Student: The target is acylphosphatase from Paracoccaceae: MAAIIHERFVLSGDVGAPEFPAWIARHAARLGLQARMGPRSAGRLELTVGGPPDLVDAMELGCSLGPIGVWVETVDRESIGPEGARNVP

The starting nanobody, numbered sequentially along its chain, is: QVKLQESGGGLVQPGGSLRLSCASSVPISSLTAMGWYRQAPGKQRELVAGIKIFDITNYADSVKGRFTISRDDAKNTVFLQMNSLTTEDTAVYYCNARERRRGHYSSYWGQGTQVTVSS

Computed backbone of the complex, before any changes:
């Protein structure tokens, strides 16, 4: 059963490092996932992730670790279901 | 499920040093990260220092160069060496551990240890 899920990740903590978005993009690429950066600030970073559930789980783990200079306190995941996917009738 | 026990707090003069310890009930190699937070009266709890796998560390700007976080996997213990203490370091220090399971983040806290920097 190869399912593709879409989730919004909200990363909280000391996550404003300028290199973090590029690091995230490289991590997603290594996993073969689609990722799109959303709003960001010094304490909060949002992104959406699309792919197989096990790989989306691996993406979360990688984001929680981050590079040197980043400290992720929490990663909140939210399913982008039928109500969040407004292009789906 | 993860129990954390802090020790090493106490009263110290400005300029002095303390070493905090946090013993874990599980192998710390199985945890995503461990760290120290502090909370002074009337202030929000703040990160002081964290350590991830492969000994990657992170520090609050206010403690860089004075505090060092380290770990001893054989003792299941994380340490915070605090040097050049000032009265602004007075707070309850809390150990935190994070565990990542499939689809879940778990955060565990110790009960805290008081550090008082006073003449």
């Amino acid at each position: 059963m190869a399912a593709i899920i879409h989730e919004r990740f909200v990363l909280s903590g000391d996550v404003g490092a300028p290199e973090f978005p590029a690091w995230i993009a490289r991590h997603a690429a290594r996993l073969g996932l689609q990722a799109r950066m959303g709003p960001r600030s010094a304490g909060r970073l949002e992104l959406t992730v699309g792919g197989p559930p096990d790989l989306v789980d691996a993406m979360e783990l990688g984001c929680s670790l981050g590079p040197i200079g980043v400290w992720v306190e929490t990663v909140d995941r939210e399913s982008i279901g039928p109500e969040g996917a407004r292009n789906v009738p | 499920q993860v129990k954390l026990q802090e020790s090493g707090g106490g009263l110290v003069q400005p300029g002095g040093s303390l070493r905090l310890s946090c013993a874990s009930s599980v192998p710390i190699s199985s945890l995503t990260a461990m760290g120290w937070y502090r909370q002074a009266p009337g202030k929000q709890r703040e990160l002081v220092a964290g350590i991830k796998i492969f000994d990657i560390t992170n520090y609050a700007d206010s403690v860089k160069g004075r505090f060092t976080i380290s770990r001893d996997d054989a003792k299941n213990t994380v340490f915070l060496q605090m040097n050049s203490l000032t009265t602004e370091d007075t707070a309850v220090y809390y150990c935190n551990a994070r565990e990542r399971r499939r689809g879940h983040y778990s955060s565990y806290w110790g009960q805290g240890t008081q550090v008082t920097v006073s003449s």

All structures and binding effects here are computed predictions, not measurements.

What happens when the binder's Gly50, in CDR2, changes to Ala?

Tutor: The starting design has no reliable pose, so Gly50 has no contacts to describe. The replacement is predicted to weaken binding. The pose stays uncertain, leaving the cost of the added methyl group unexplained, and Gly50 stays.

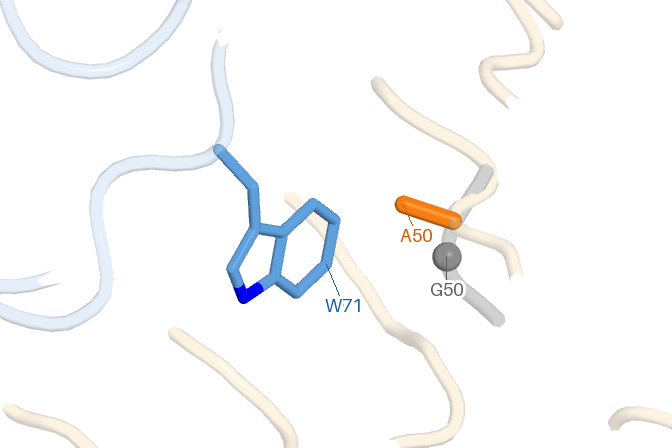
Gly50 to Ala near target Trp71, with the old residue in gray, the new in orange and the target in blue. The close-ups each come from a single predicted structure, whose polar contacts are dashed; a bond that most other predictions lack is treated as absent in the text.

Student: What about Lys52 to Arg, also in CDR2?

Tutor: Lys52 has no defined partners yet either. Arginine is predicted to weaken binding, although it keeps the positive charge. No dependable pose emerges to show why, and lysine is retained.

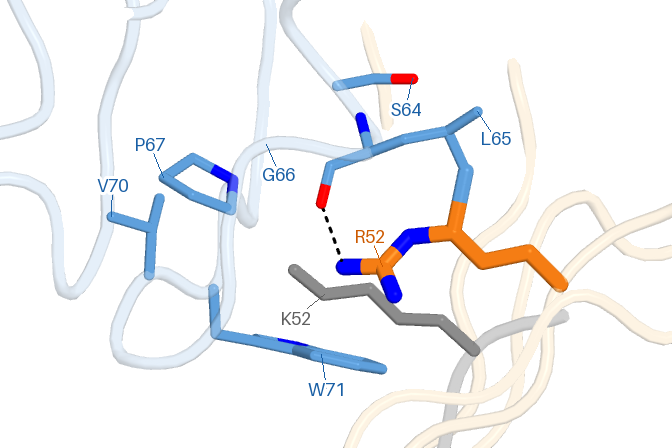
Lys52 to Arg, with target Leu65, Pro67, Val70 and Trp71.

Student: And Arg100 to Glu, in CDR3?

Tutor: The partners of Arg100 are likewise unknown. Reversing its charge is predicted to weaken binding, again without a settled pose to interpret. The starting sequence remains the working design.

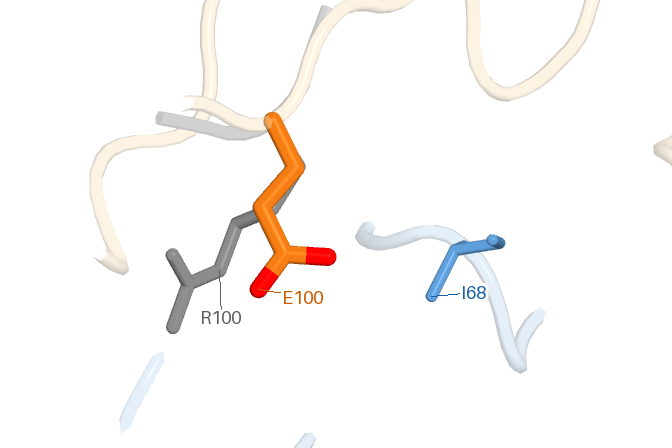
Arg100 to Glu near target Ile68, with the old binder laid onto the new pose.

Student: Suppose Arg100 to Phe comes with Tyr105 to Val.

Tutor: Neither CDR3 residue has established contacts beforehand. Together, the replacements are predicted to strengthen binding, and both enter the working design. A clear pose appears, with Phe100 against target Leu61 and Val105 against target Glu60 and Leu61. Two nonpolar side chains plausibly suit this leucine on a target helix, though neither can take the credit alone.

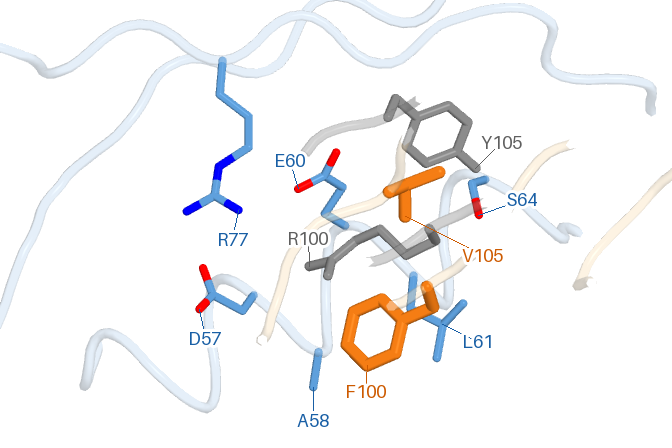
Arg100 to Phe and Tyr105 to Val, with target Glu60, Leu61 and Ser64.

Student: From there, what do Gly50 to Thr and Phe100 to Leu do?

Tutor: Gly50 grazes target Trp71, while Phe100 rests on target Leu61. This pair is predicted to weaken binding greatly and is dropped. The pose becomes uncertain. Threonine may crowd the tryptophan, or leucine may cover the helix less well than a flat ring.

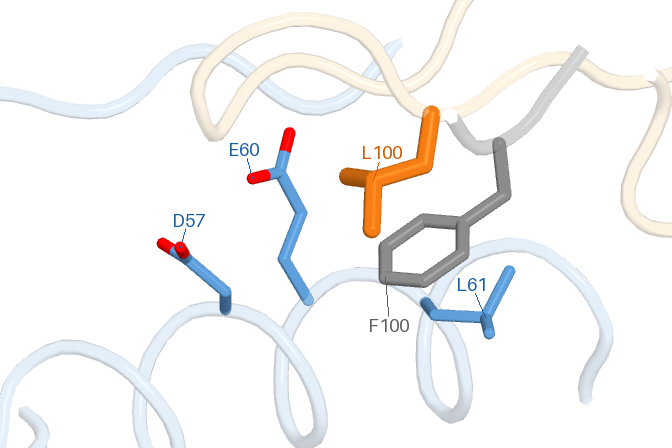
Phe100 to Leu, with target Asp57, Glu60 and Leu61.

Student: How about Ile56 to Pro with Phe100 to Tyr?

Tutor: Ile56, in CDR2, lies against Ile68 in a target loop, and Phe100 against target Leu61. Binding is predicted to weaken sharply, so neither replacement stays. No reliable pose remains. Proline could distort CDR2, and tyrosine could bring a hydroxyl into a nonpolar contact.

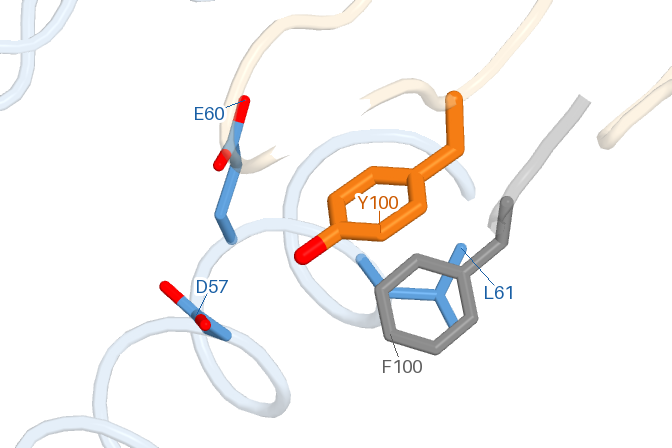
Phe100 to Tyr, with target Asp57, Glu60 and Leu61.

Student: And if Phe100 to Tyr is paired with Asn58 to Ser?

Tutor: Asn58, in CDR2, leans on target Trp71, and Phe100 still meets target Leu61. This step is also predicted to weaken binding greatly and is discarded. The pose is again unresolved. Tyrosine is the common suspect in the two steps, but it never appears alone, and the shorter serine may give up contact with the tryptophan.

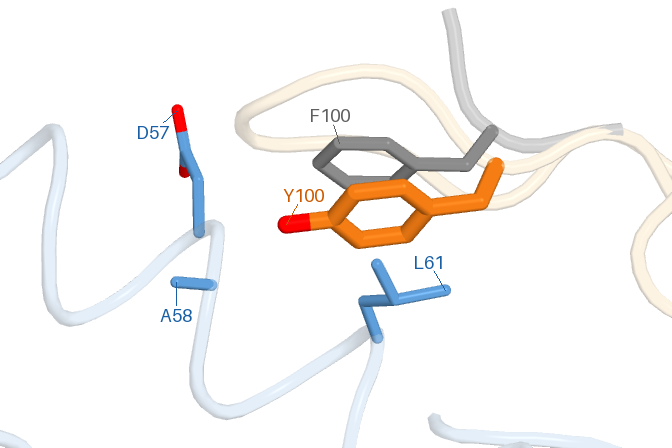
Phe100 to Tyr, laid onto the earlier design's pose, with target Asp57, Ala58 and Leu61.

Student: What does Phe54 to Gly do in CDR2?

Tutor: Phe54 makes no lasting contact with the target. Removing its ring is predicted to strengthen binding, and Gly54 is carried forward. Glycine has no steady partner either, but the binder's framework Tyr37 gains a hydrogen bond to target Glu73. Perhaps a more flexible loop lets the binder settle differently.

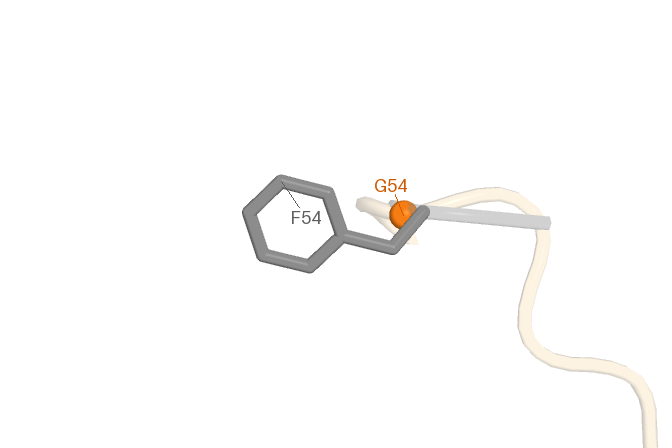
Phe54 to Gly, with no target residue close enough to draw.

Student: What of Arg98 to Lys with Gly103 to Tyr, both in CDR3?

Tutor: Arg98 lies along a target strand, touching Trp71, hydrogen bonding to the Val72 backbone and forming a salt bridge with Glu73. Gly103 skims target Asp57, Glu60 and Arg77. The combination is predicted to weaken binding substantially and is set aside. Lys98 touches target Glu73 and bonds to its backbone, without the salt bridge, while Tyr103 meets target Asp57. Either the lost arginine contacts or the new bulk at 103 could be responsible.

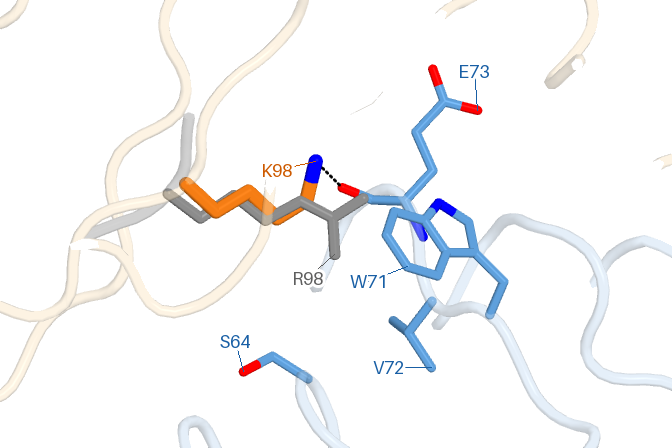
Arg98 to Lys, with target Trp71, Val72 and Glu73.

Student: How does Gly50 to Arg fare alongside Phe100 to Leu?

Tutor: Gly50 sits at the edge of target Trp71, and Phe100 covers target Leu61. Predicted binding weakens severely, so the working design keeps both. The variant has no dependable pose. Arginine may not fit beside the tryptophan, though the loss of the ring at 100 could matter as much.

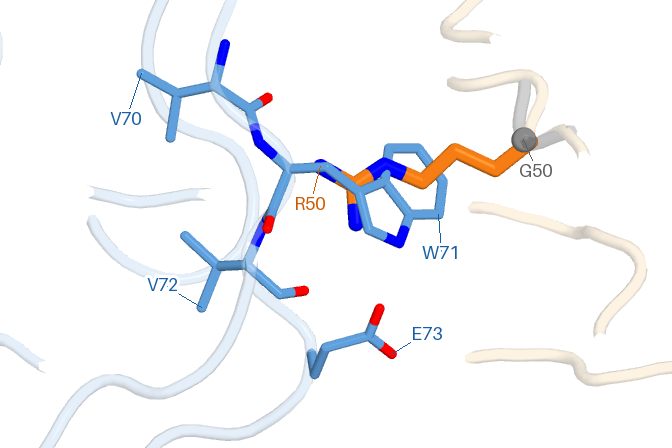
Gly50 to Arg, laid onto the earlier design's pose, with target Val70, Trp71, Val72 and Glu73.

Student: And His104 to Arg, in CDR3?

Tutor: His104 only brushes target Glu60 and Arg77. Arginine is predicted to strengthen binding and is adopted. It rests against both residues, so its longer reach and its attraction to the glutamate probably outweigh having a like charge near target Arg77.

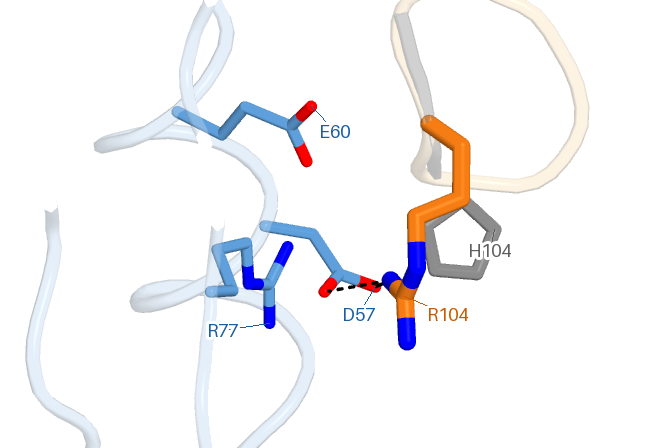
His104 to Arg, with target Asp57, Glu60 and Arg77.

Student: What follows from Arg98 to Leu?

Tutor: Arg98 now hydrogen bonds to the backbone of target Val72 and Glu73 and pairs with the Glu73 charge. Leucine is predicted to weaken binding and is not kept. It hardly reaches either residue, and binder Tyr37 loses its bond to target Glu73. Elsewhere, binder Ala33 meets target Trp71, binder Val105 meets target Ser64, and binder Arg45 forms a salt bridge with target Glu73. These gains apparently cannot make up for the missing polar contacts.

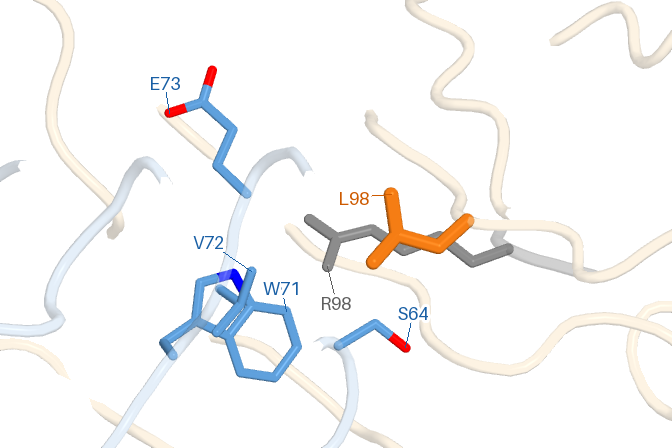
Arg98 to Leu, with target Ser64, Trp71, Val72 and Glu73.

Student: What about Arg101 to Tyr together with Ser106 to His?

Tutor: Neither CDR3 residue touches the target consistently. The step is predicted to strengthen binding, and both replacements join the working design. The new side chains also lack steady partners, so the contacts explain neither the gain nor which replacement matters.

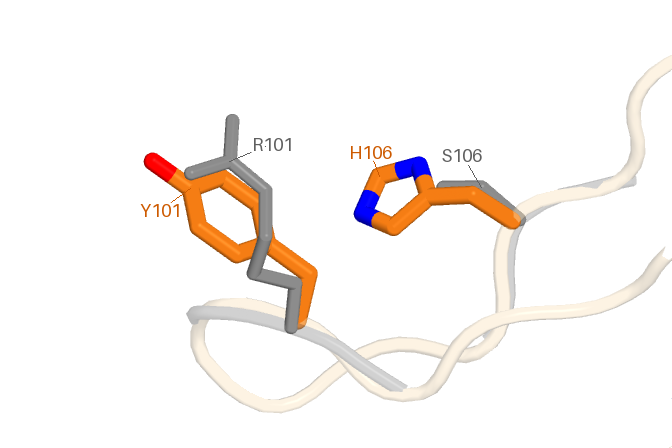
Arg101 to Tyr and Ser106 to His, with no target residue close enough to draw.

Student: And Arg98 to His?

Tutor: Here Arg98 bonds to the backbone of target Val72 and forms a salt bridge with target Glu73. Histidine is predicted to strengthen binding and is carried forward. It lies against target Glu73 and hydrogen bonds to its backbone, while binder Ala33 gains contact with target Trp71. A salt bridge from this position therefore seems dispensable, and a compact side chain that still bonds to the strand may fit better.

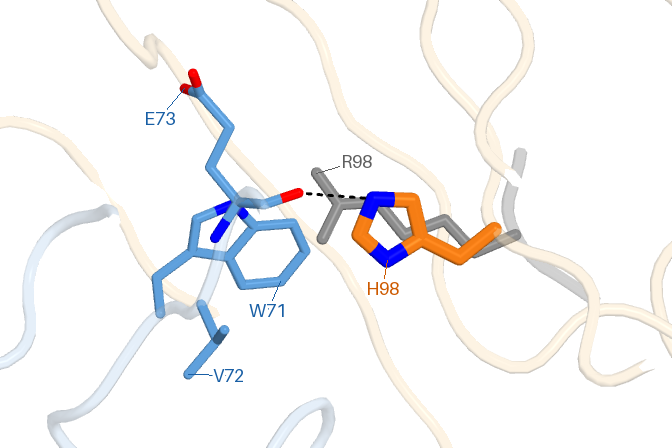
Arg98 to His, with target Trp71, Val72 and Glu73.

Student: What happens with Lys52 to Ile and Phe100 to Trp?

Tutor: Lys52 hydrogen bonds to the backbone of target Leu65, Pro67 and Val70, and rests against target Leu65 and Trp71. Phe100 sits on target Leu61. The pair is predicted to weaken binding drastically and is rejected. The pose is no longer well defined. Isoleucine has no amino group to offer backbone carbonyls, and tryptophan may be too large, but the effects cannot be separated.

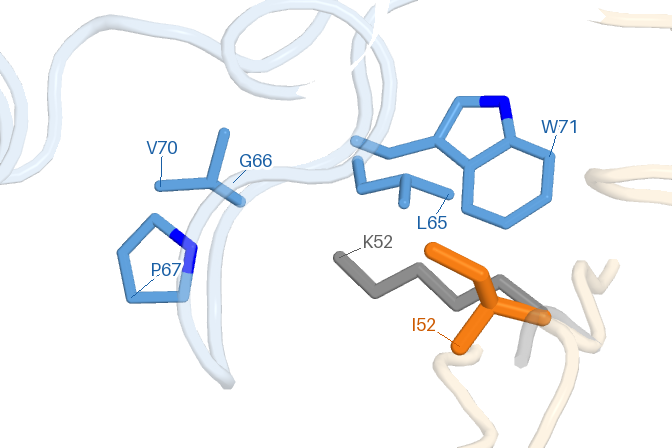
Lys52 to Ile, laid onto the earlier design's pose, with target Leu65, Pro67, Val70 and Trp71.

Student: How about His98 to Leu?

Tutor: His98 touches target Glu73 and bonds to its backbone. This single replacement is predicted to weaken binding greatly, so histidine stays. Leucine makes only glancing contact with target Val72 and Glu73. Since it falls behind both arginine and histidine, a side chain able to hydrogen bond to the strand probably matters here.

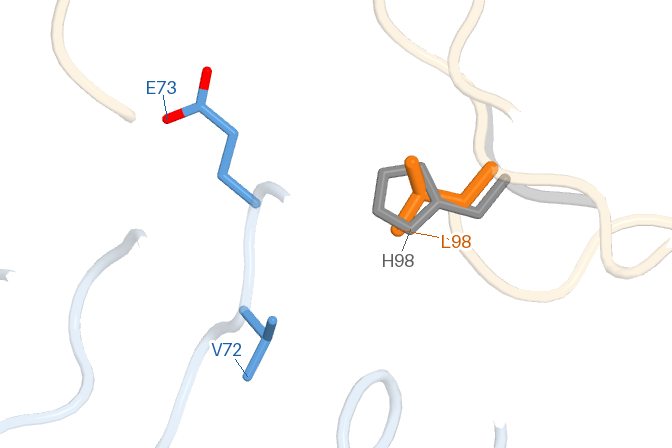
His98 to Leu, with target Val72 and Glu73.

Student: What do Gly103 to Tyr and Val105 to Phe do together?

Tutor: Gly103 lightly touches target Asp57, Glu60 and Arg77. Val105 nestles against target Glu60 and Ser64, and its own backbone hydrogen bonds to that glutamate. Binding is predicted to weaken sharply, and both replacements are dropped. Tyr103 meets target Asp57, while Phe105 keeps the backbone bond and touches target Ser64, Thr74 and Val75. Binder His98 and Phe100 also gain contact with target Trp71 and Glu60, respectively. Added contacts need not mean a better fit, and the two rings may strain CDR3.

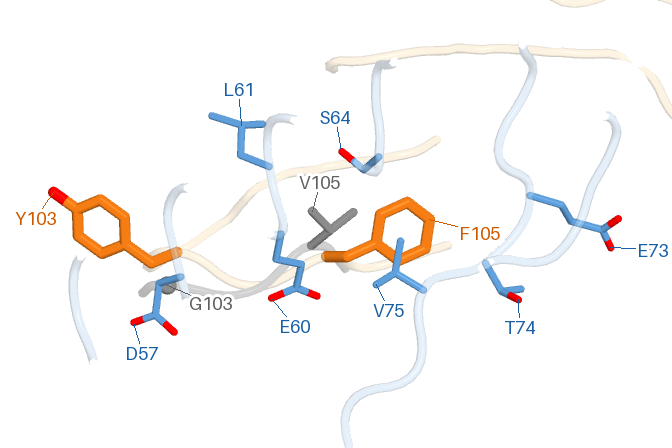
Gly103 to Tyr and Val105 to Phe, with target Asp57, Glu60, Ser64, Thr74 and Val75.

Student: And Arg104 to Ala with Val105 to Glu?

Tutor: Arg104 now forms a salt bridge with target Glu60 and lies against target Arg77, while Val105 holds target Glu60 and Ser64. This step is predicted to weaken binding greatly and is not adopted. The binder takes a different pose, with Ala104 grazing target Arg30 and Glu105 just reaching target Trp23, Arg30 and Gly66. Removing a positive charge and adding a negative one beside target Glu60 plausibly disfavors the earlier arrangement.

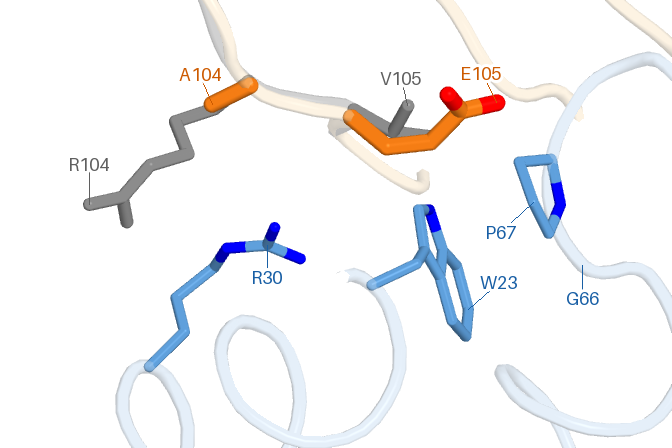
Arg104 to Ala and Val105 to Glu near target Trp23, Arg30 and Gly66, with the old binder laid onto the new pose.

Student: What does Asn58 to Phe do?

Tutor: Asn58 rests on target Trp71. Predicted binding is essentially unchanged, and asparagine stays. Phenylalanine keeps that contact and extends to target Asp14, Gly69 and Val70, but the contacts do not show why the extra reach brings no gain.

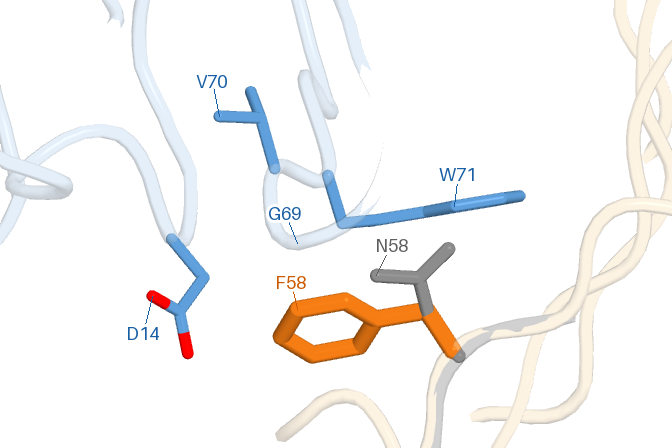
Asn58 to Phe, with target Asp14, Gly69, Val70 and Trp71.

Student: Which design comes out best overall?

Tutor: It is this working design: QVKLQESGGGLVQPGGSLRLSCASSVPISSLTAMGWYRQAPGKQRELVAGIKIGDITNYADSVKGRFTISRDDAKNTVFLQMNSLTTEDTAVYYCNAHEFYRGRVHSYWGQGTQVTVSS

It carries Phe54 to Gly, Arg98 to His, Arg100 to Phe, Arg101 to Tyr, His104 to Arg, Tyr105 to Val and Ser106 to His. Together they are predicted to strengthen binding greatly over the start, with a confidently modelled interface.

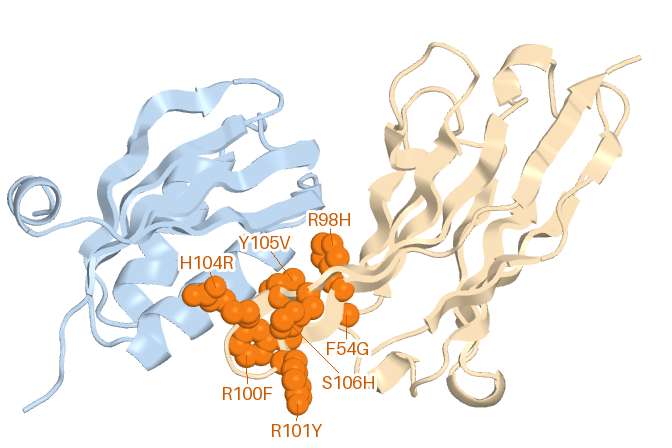
The final complex, with the target in pale blue, the binder in pale orange and the side chains that differ from the start as orange spheres.

Student: So what does this target want from a binder?

Tutor: At the target helix, the predictions favor Phe100 against target Leu61, a small nonpolar Val105 beside target Glu60 and Ser64, and a long, positive Arg104 pairing with that glutamate. Along the strand, they favor a hydrogen-bonding side chain at binder position 98, with histidine the best of those tried.

The binder's Ala33, Tyr37, Leu47 and Asn58 surround target Trp71, and its Arg45 pairs with target Glu73. Binder Lys52 supplies hydrogen bonds to the target backbone, while Ile53 and Ile56 give nonpolar cover to target Leu65 and Ile68. Away from direct contact, glycine is favored over phenylalanine at 54.

The predictions argue against leucine at binder position 98 and against replacing Gly50 or Lys52. They also disfavor exchanging Phe100 for leucine, tyrosine or tryptophan, adding bulk at 103 or 105, and making 104 and 105 more negative, although that evidence comes only from paired replacements.